# Mutating a minibinder against an HPF/RaiA family protein

The target is an HPF/RaiA family ribosome-associated protein from Colwelliaceae, possibly a single domain of it. The site is a mostly helical surface mixing charged, polar and hydrophobic side chains.

Target sequence: MKIKVQNDLIDIDQSITEYIQRMLRLGLSKYSTNISSINFLVSRVKEQRDKDDKHCVLTITLVNRENIVAEETQPDLNFAIDRVIQKATRKITRKLLS

Starting minibinder, 91 residues: MSEAERIARILARIERLFDRLERKVRARLRAEAGTPAGDRLFALWEQAAETYDRAVIYRERNAGSGNLGEVLRRLREYYAQLEEIERELDR

The two are predicted to dock like this:
């Protein structure tokens, strides 16, 4: 399975791309024979309340060409990453059971 | 118990063991990220993931096999490899 990470958090963590790749491999390896590609986009969101939220978009293309998209916004980046992967695995499991 | 039922059971054991390995790695990975211990932890995970992939691919390629005894023996070998990785992870 091919993993691509687009990191728009230049001033937060220089090693964040490697961490995201490891978390994706950890959470999605069980489904690796069913996954063709993985795209992960992380960006910073600014609101009127001056929050420093992080937005994660995880797009998974299955070998049957179906797409799974999960999104999560959280102030804590690690929590956002964990939550969006959890959402995606639930969607994958549902589709594989159908 | 038939060989078909034993194959189903060992596959379920492989699944549960792989899930257990994932949980053990997840519990430690954030705290150990960027350290030699974290690198060793993730290397063991990659070995487990490769073993799991080989087991899944083997089963898919042999789904129609009439030699259930051979299928069962090979799946048990994959399970034993995952157990060895778990012992190494727990050290």
């Amino acid at each position: 399975m091919k993993i691509k990470v687009q990191n728009d958090l230049i001033d937060i963590d220089q090693s964040i791309t490697e961490y995201i790749q490891r978390m994706l491999r950890l959470g999605l390896s069980k489904y690796s024979t069913n996954i063709s590609s993985i795209n992960f986009l992380v960006s910073r969101v600014k609101e009127q309340r001056d929050k420093d939220d992080k937005h994660c978009v995880l797009t998974i293309t299955l070998v049957n060409r179906e797409n799974i998209v999960a999104e999560e916004t959280q102030p804590d980046l690690n929590f956002a990453i964990d939550r969006v992967i959890q959402k995606a695995t639930r969607k994958i499991t549902r589709k594989l059971l159908s | 118990m038939s060989e078909a039922e034993r194959i189903a059971r060992i596959l379920a054991r492989i699944e549960r063991l792989f899930d257990r390995l994932e949980r053990k790695v997840r519990a430690r990975l954030r705290a150990e990220a960027g350290t030699p211990a974290g690198d060793r932890l993730f290397a063991l995970w990659e070995q487990a993931a490769e073993t799991y992939d080989r087991a899944v691919i083997y089963r898919e390629r042999n789904a129609g096999s009439g030699n259930l005894g051979e299928v069962l023996r090979r799946l048990r070998e994959y399970y034993a490899q995952l157990e060895e990785i778990e012992r190494e992870l727990d050290r």

Every structure and binding effect here is computed, not measured. Each variant is built on and compared with the current lead, initially the starting design. Mutations always refer to the binder.

## R26P + R30Y + F42R

Q: How does R26P + R30Y + F42R fare?

A: The modelled interface deteriorates sharply, and no reliable pose emerges. In the lead, binder R26 touches target L26, binder R30 pairs with target D82, and binder F42 rests against target R22 and R25. Proline may distort helix 1, and arginine may repel the target's arginines.

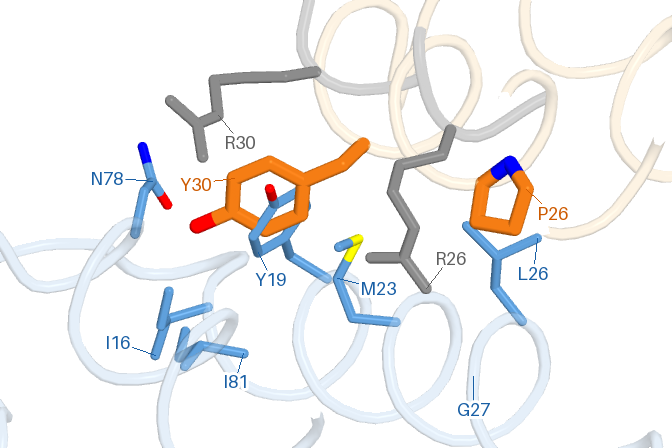
R30Y and R26P overlaid on the lead's pose near target Y19, M23 and L26, with old side chains gray, new ones orange and target residues blue. These views use one predicted model apiece and draw its polar contacts as dashes; the text counts only contacts that most of the models share.

## E60Q

Q: What does E60Q do in helix 2?

A: It performs about the same in silico, so the lead stays. The glutamate only grazes target T33, and glutamine makes no lasting contact. A new salt bridge from binder R26 to target D82 brings no net gain.

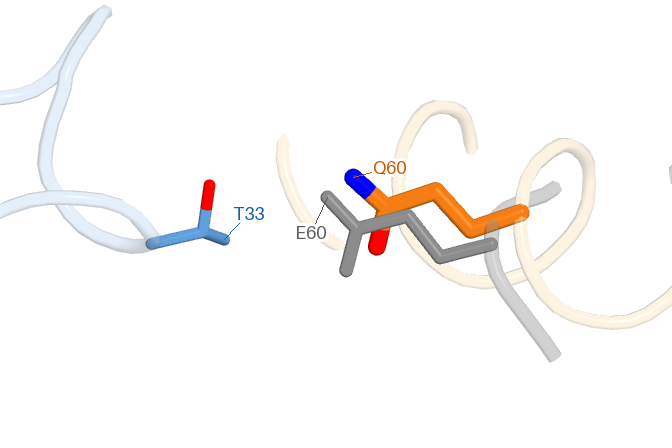
E60Q beside target T33.

## F42L + D53K + V56Y

Q: What follows from F42L + D53K + V56Y?

A: This is expected to be a much weaker binder, with no dependable pose. The mutations replace the ring against target R22 and R25, the aspartate hydrogen-bonded to target S32, and the small valine against target T33. Any could be responsible.

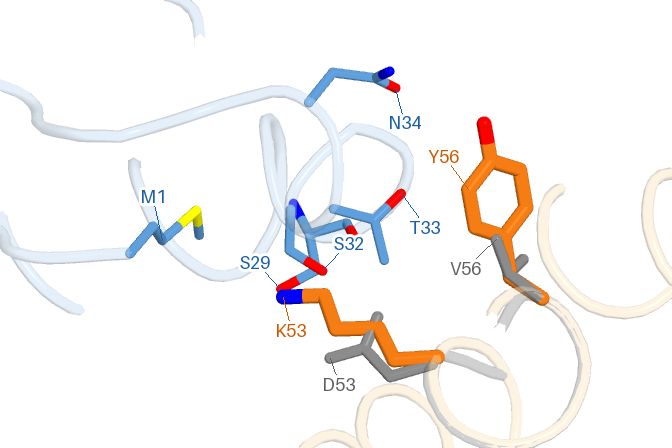
D53K and V56Y overlaid on the lead's pose near target S32 and T33.

## F18M + D19G

Q: How does helix 1 respond to F18M + D19G?

A: The variant underperforms in silico. Binder F18's packing against target S29 and K30 disappears, as do the salt bridges from binder D19 and E15 to that lysine. Losing its acidic partners plausibly explains the decline.

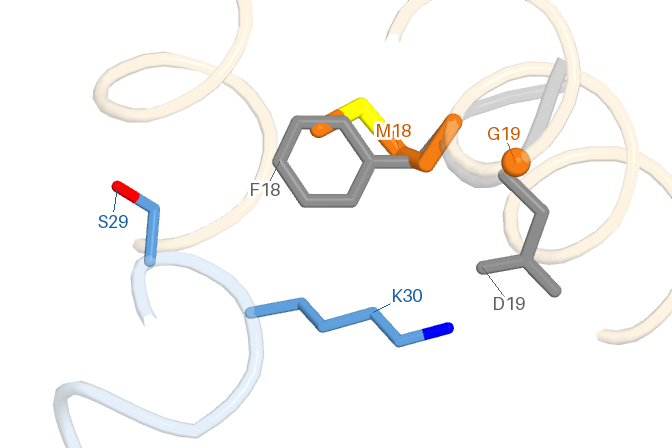
F18M and D19G beside target S29 and K30.

## W45M

Q: What is the effect of W45M?

A: The modelled interface deteriorates greatly, leaving the pose uncertain. The tryptophan in helix 2 lies against target L26 and S29. Methionine is hydrophobic but flexible, which suggests that this patch needs a flat, rigid ring.

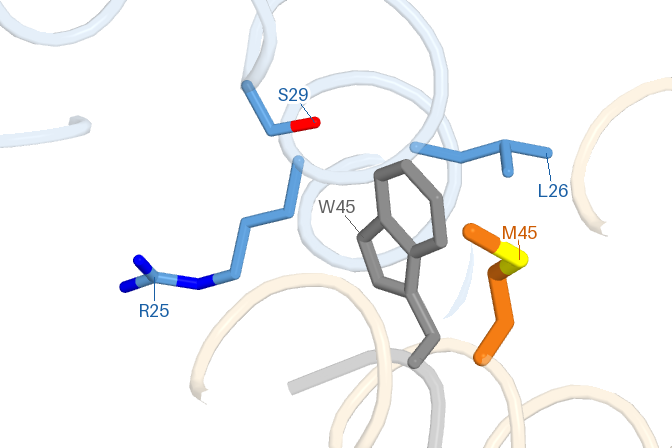
W45M beside target R25, L26 and S29.

## R30S + A49V

Q: How does R30S + A49V compare?

A: It underperforms badly in silico and finds no convincing pose. Serine cannot replace binder R30's salt bridge to target D82, while valine adds bulk where alanine just brushes target S29. Their effects cannot be separated.

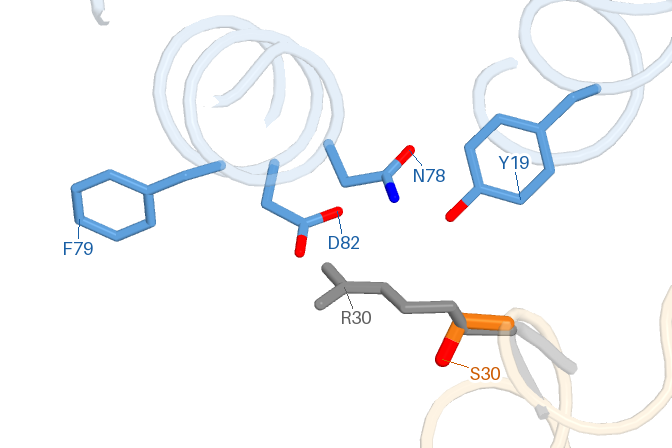
R30S overlaid on the lead's pose near target Y19 and D82.

## F42L + D53G + E60Q

Q: What happens with F42L + D53G + E60Q?

A: A far weaker binder is expected, and its placement is unresolved. E60Q is neutral alone, so suspicion falls on losing the ring against target R22 and R25 or the side chain that hydrogen-bonds to target S32.

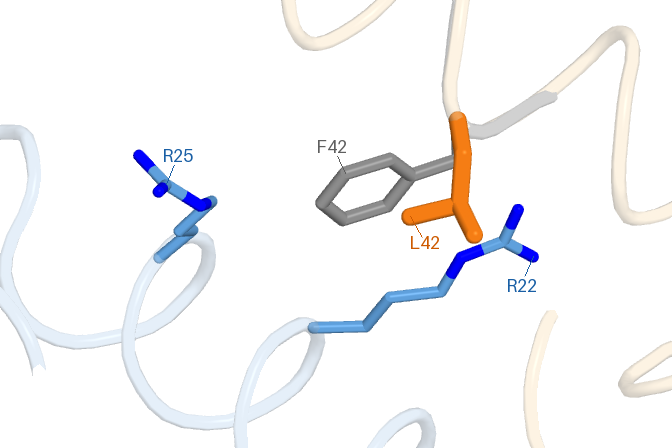
F42L overlaid on the lead's pose near target R22 and R25.

## W45F

Q: What does W45F change?

A: The modelled interface improves, and this variant becomes the current lead. Phenylalanine keeps the contacts with target L26 and S29 and adds target R25. Binder R26 shifts from target L26 to M23, binder L29 meets target R22, and binder E15 packs against target K30. A smaller ring may let the helices settle more snugly.

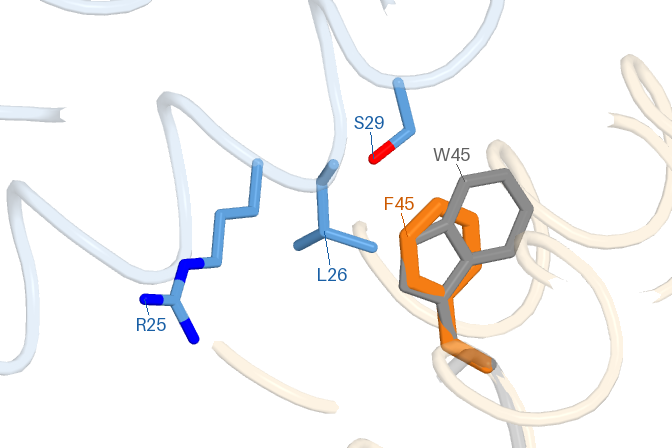
W45F beside target R25, L26 and S29.

## E15Q + E22K + F42L

Q: Where does E15Q + E22K + F42L leave the design?

A: It underperforms severely in silico, without a trustworthy pose. Binder E15 loses the charge that pairs with target K30, binder E22 beside target L26 turns positive, and the ring at 42 goes. A more positive binder probably suits this basic surface poorly.

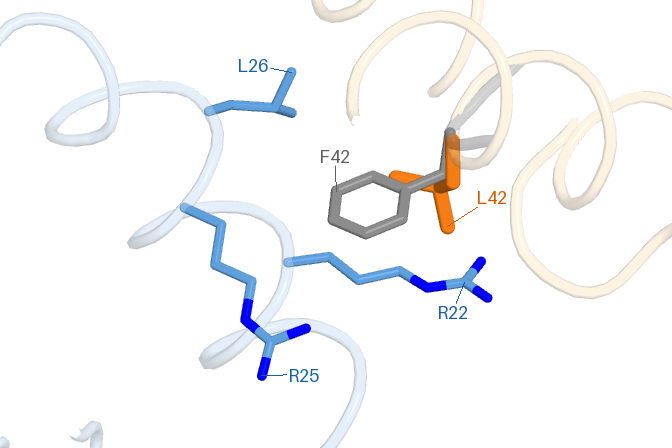
F42L overlaid on the lead's pose near target R22, R25 and L26.

## F18L + E60R

Q: How does F18L + E60R perform?

A: It is expected to be a stronger binder and takes over as lead. Leucine keeps the packing against target K30 but leaves S29. Arginine hydrogen-bonds to target T33, which glutamate only skims. Its longer reach may help, though neither mutation is tested alone.

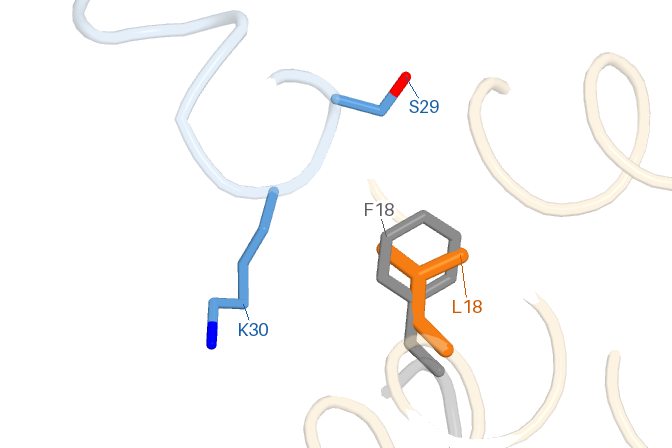
F18L beside target S29 and K30.

## E15D + F45R

Q: What comes of E15D + F45R?

A: The modelled interface deteriorates drastically, with no settled pose. Aspartate shortens the reach toward target K30. Arginine replaces the ring against target L26 and S29 with a charge near target R25, probably a poor match.

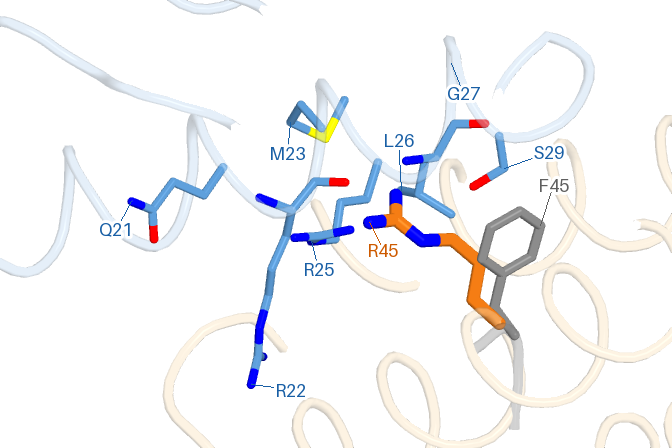
F45R overlaid on the lead's pose near target R25, L26 and S29.

## L18R + I57L

Q: What is the result of L18R + I57L?

A: The variant underperforms in silico. Binder R18 still touches target K30 and gains a hydrogen bond to target S29, but binder F45 loses that serine. Target T33 loses both the packing from position 57 and binder R60's hydrogen bond, and binder D39 nears the like-charged target E18. The new bond apparently cannot compensate.

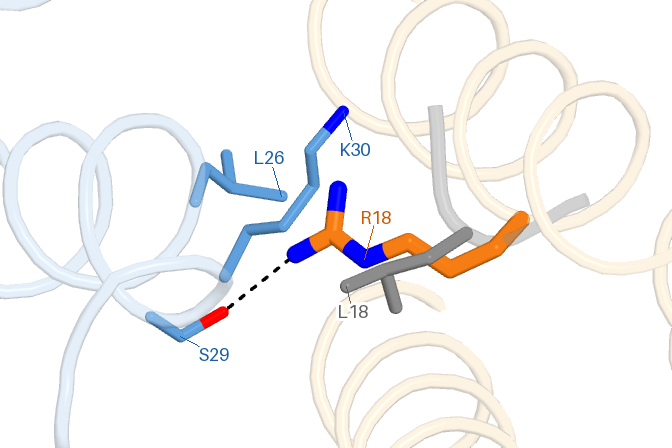
L18R beside target L26, S29 and K30.

## E15D + D19P + V56H

Q: How does E15D + D19P + V56H turn out?

A: It is expected to be a much weaker binder. Positions 15 and 19 lose their salt bridges to target K30, although binder E22 forms one, and position 56 loses its light touch on target T33. Packing against target Y19, R22 and M23 is also lost, perhaps because proline disturbs helix 1.

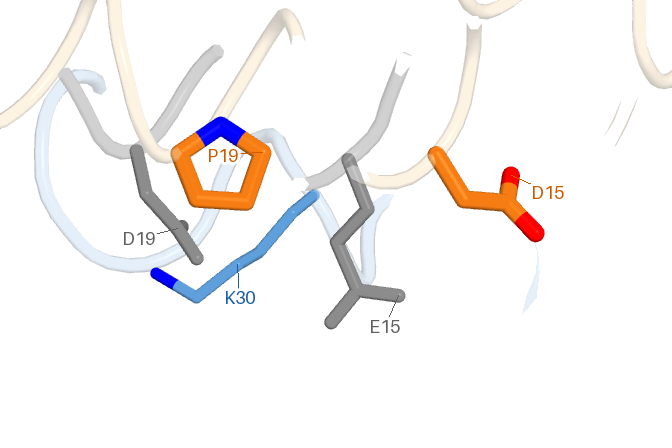
D19P and E15D beside target K30.

## V25T

Q: What difference does V25T make?

A: The modelled interface holds about level, and the lead is unchanged. Threonine resembles valine in shape and still touches target L26. Binder D39 approaches target E18 with no evident net cost.

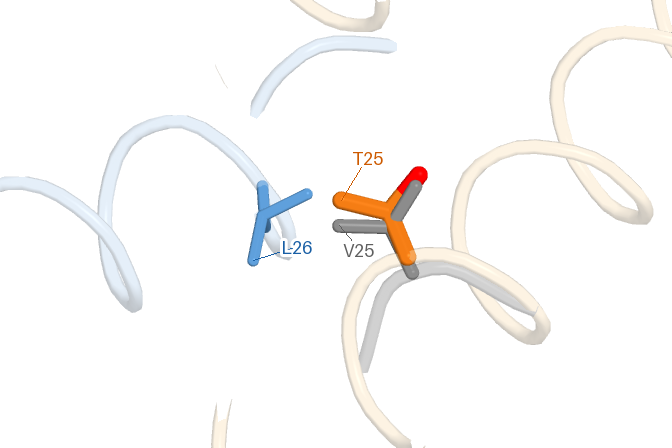
V25T beside target L26.

## E22F + A33Y + F42D

Q: How does the model treat E22F + A33Y + F42D?

A: It underperforms by a wide margin, and the pose is unreliable. Bulky rings replace the glutamate against target L26 and the loop alanine against target Y19, possibly crowding both. Aspartate could complement target R22 and R25, but gives up the ring that covers them and L26.

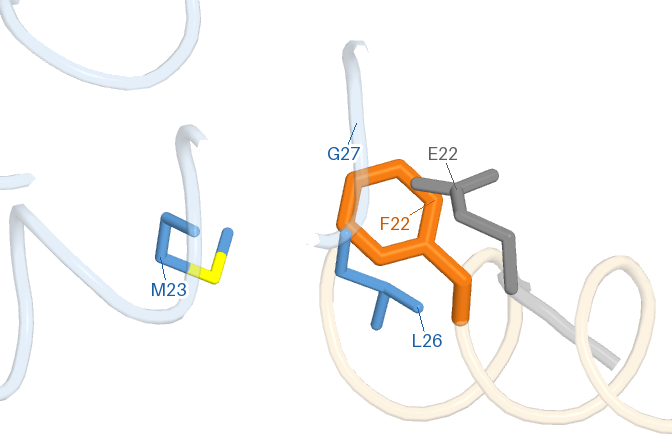
E22F beside target M23, L26 and G27.

## V71L

Q: What does V71L do in helix 3?

A: Predicted binding is essentially unchanged, so the lead stands. Neither side chain steadily contacts the target. Binder V56 packs more closely against target T33, without a net benefit.

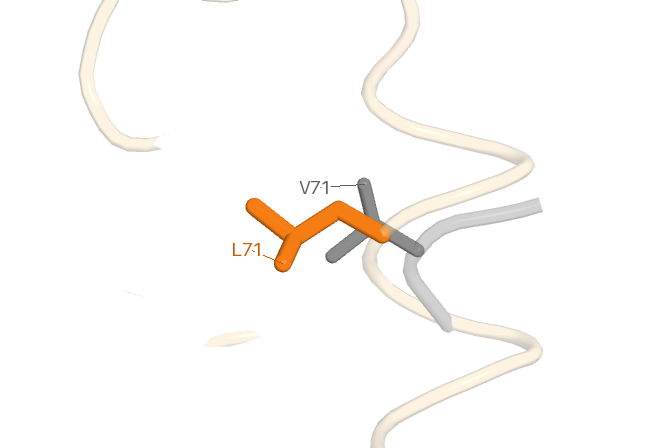
V71L, with no target residue close enough to draw.

## R26K + R30K + A33P

Q: What does R26K + R30K + A33P bring?

A: It outperforms the lead in silico and replaces it. All keep their partners: binder K26 with target M23, binder K30 with target D82, and binder P33 with target Y19. Binder L29 additionally reaches target M23. Proline may steady the loop, but no single mutation can be credited.

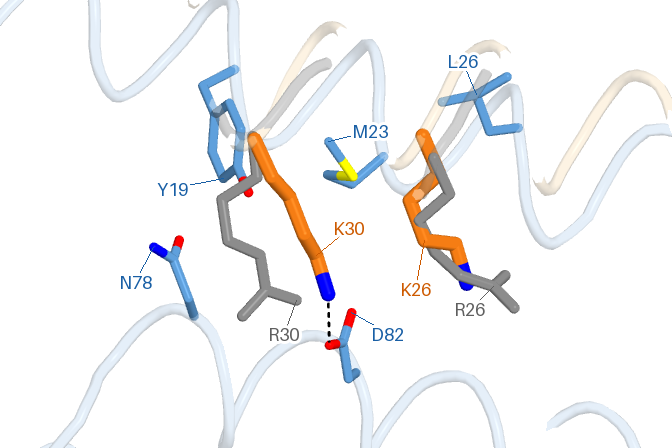
R26K and R30K near target M23 and D82.

## E15V + D39K + E46P

Q: How does E15V + D39K + E46P compare?

A: The modelled interface deteriorates steeply, with no credible pose. Binder E15 and D39 lose the charges that pair with target K30 and R22, although lysine could suit nearby target E18. Proline, replacing a glutamate that grazes target R25, may also kink helix 2.

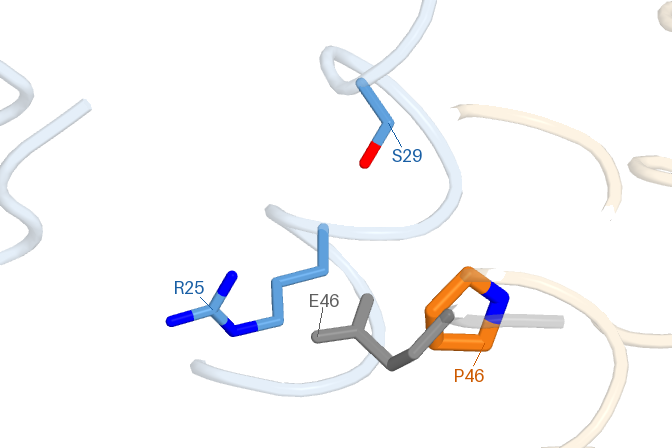
E46P beside target R25 and S29.

## E15Q + D39Y + F42H

Q: What happens with E15Q + D39Y + F42H?

A: Much weaker binding is expected, and no clear pose forms. The acids facing target K30 and R22 become neutral, while a smaller, polar ring replaces the phenylalanine against target R22, R25 and L26. Each change could contribute.

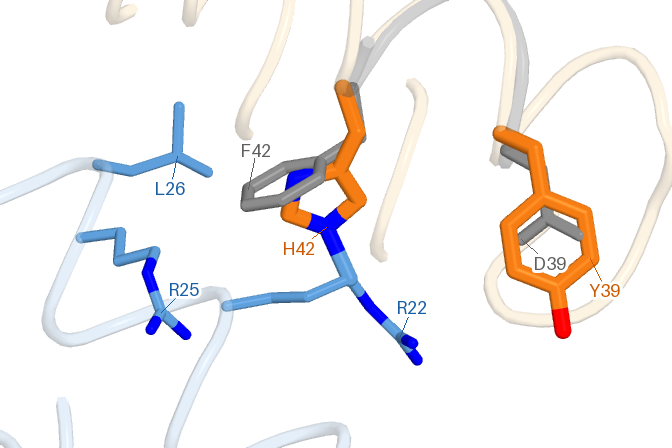
F42H and D39Y beside target R22, R25 and L26.

## What this target wants

The best design carries F18L + R26K + R30K + A33P + W45F + E60R. It far outperforms the start in silico, and its interface is predicted with confidence.

Final sequence: MSEAERIARILARIERLLDRLERKVKARLKAEPGTPAGDRLFALFEQAAETYDRAVIYRRRNAGSGNLGEVLRRLREYYAQLEEIERELDR

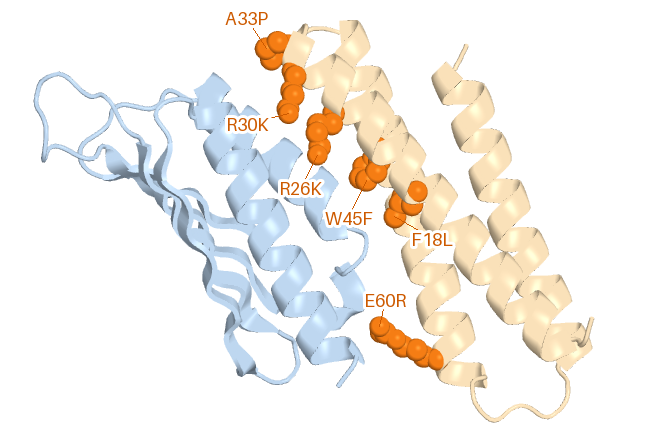
The final complex, with the target pale blue, the binder pale orange and side chains that differ from the start as orange spheres.

The predictions favor an aromatic ring at binder position 45, against target L26 and S29: phenylalanine does better than tryptophan, and methionine far worse. They also favor keeping binder F42 against target R22, R25 and L26, although it is only ever mutated alongside other residues.

Around this core, the favored design places acids at binder 15 and 19 for target K30, an acid at 39 for target R22, and a base at 30 for target D82. Binder L18 packs against target K30, binder K26 and L29 against target M23, and binder P33 against target Y19. Binder D53, I57 and R60 supply hydrogen bonds and packing along target S32, T33 and N34.

The predictions argue against losing either central ring, removing salt-bridge partners, or putting proline inside the contacting helices, though most of that evidence comes from combined mutations.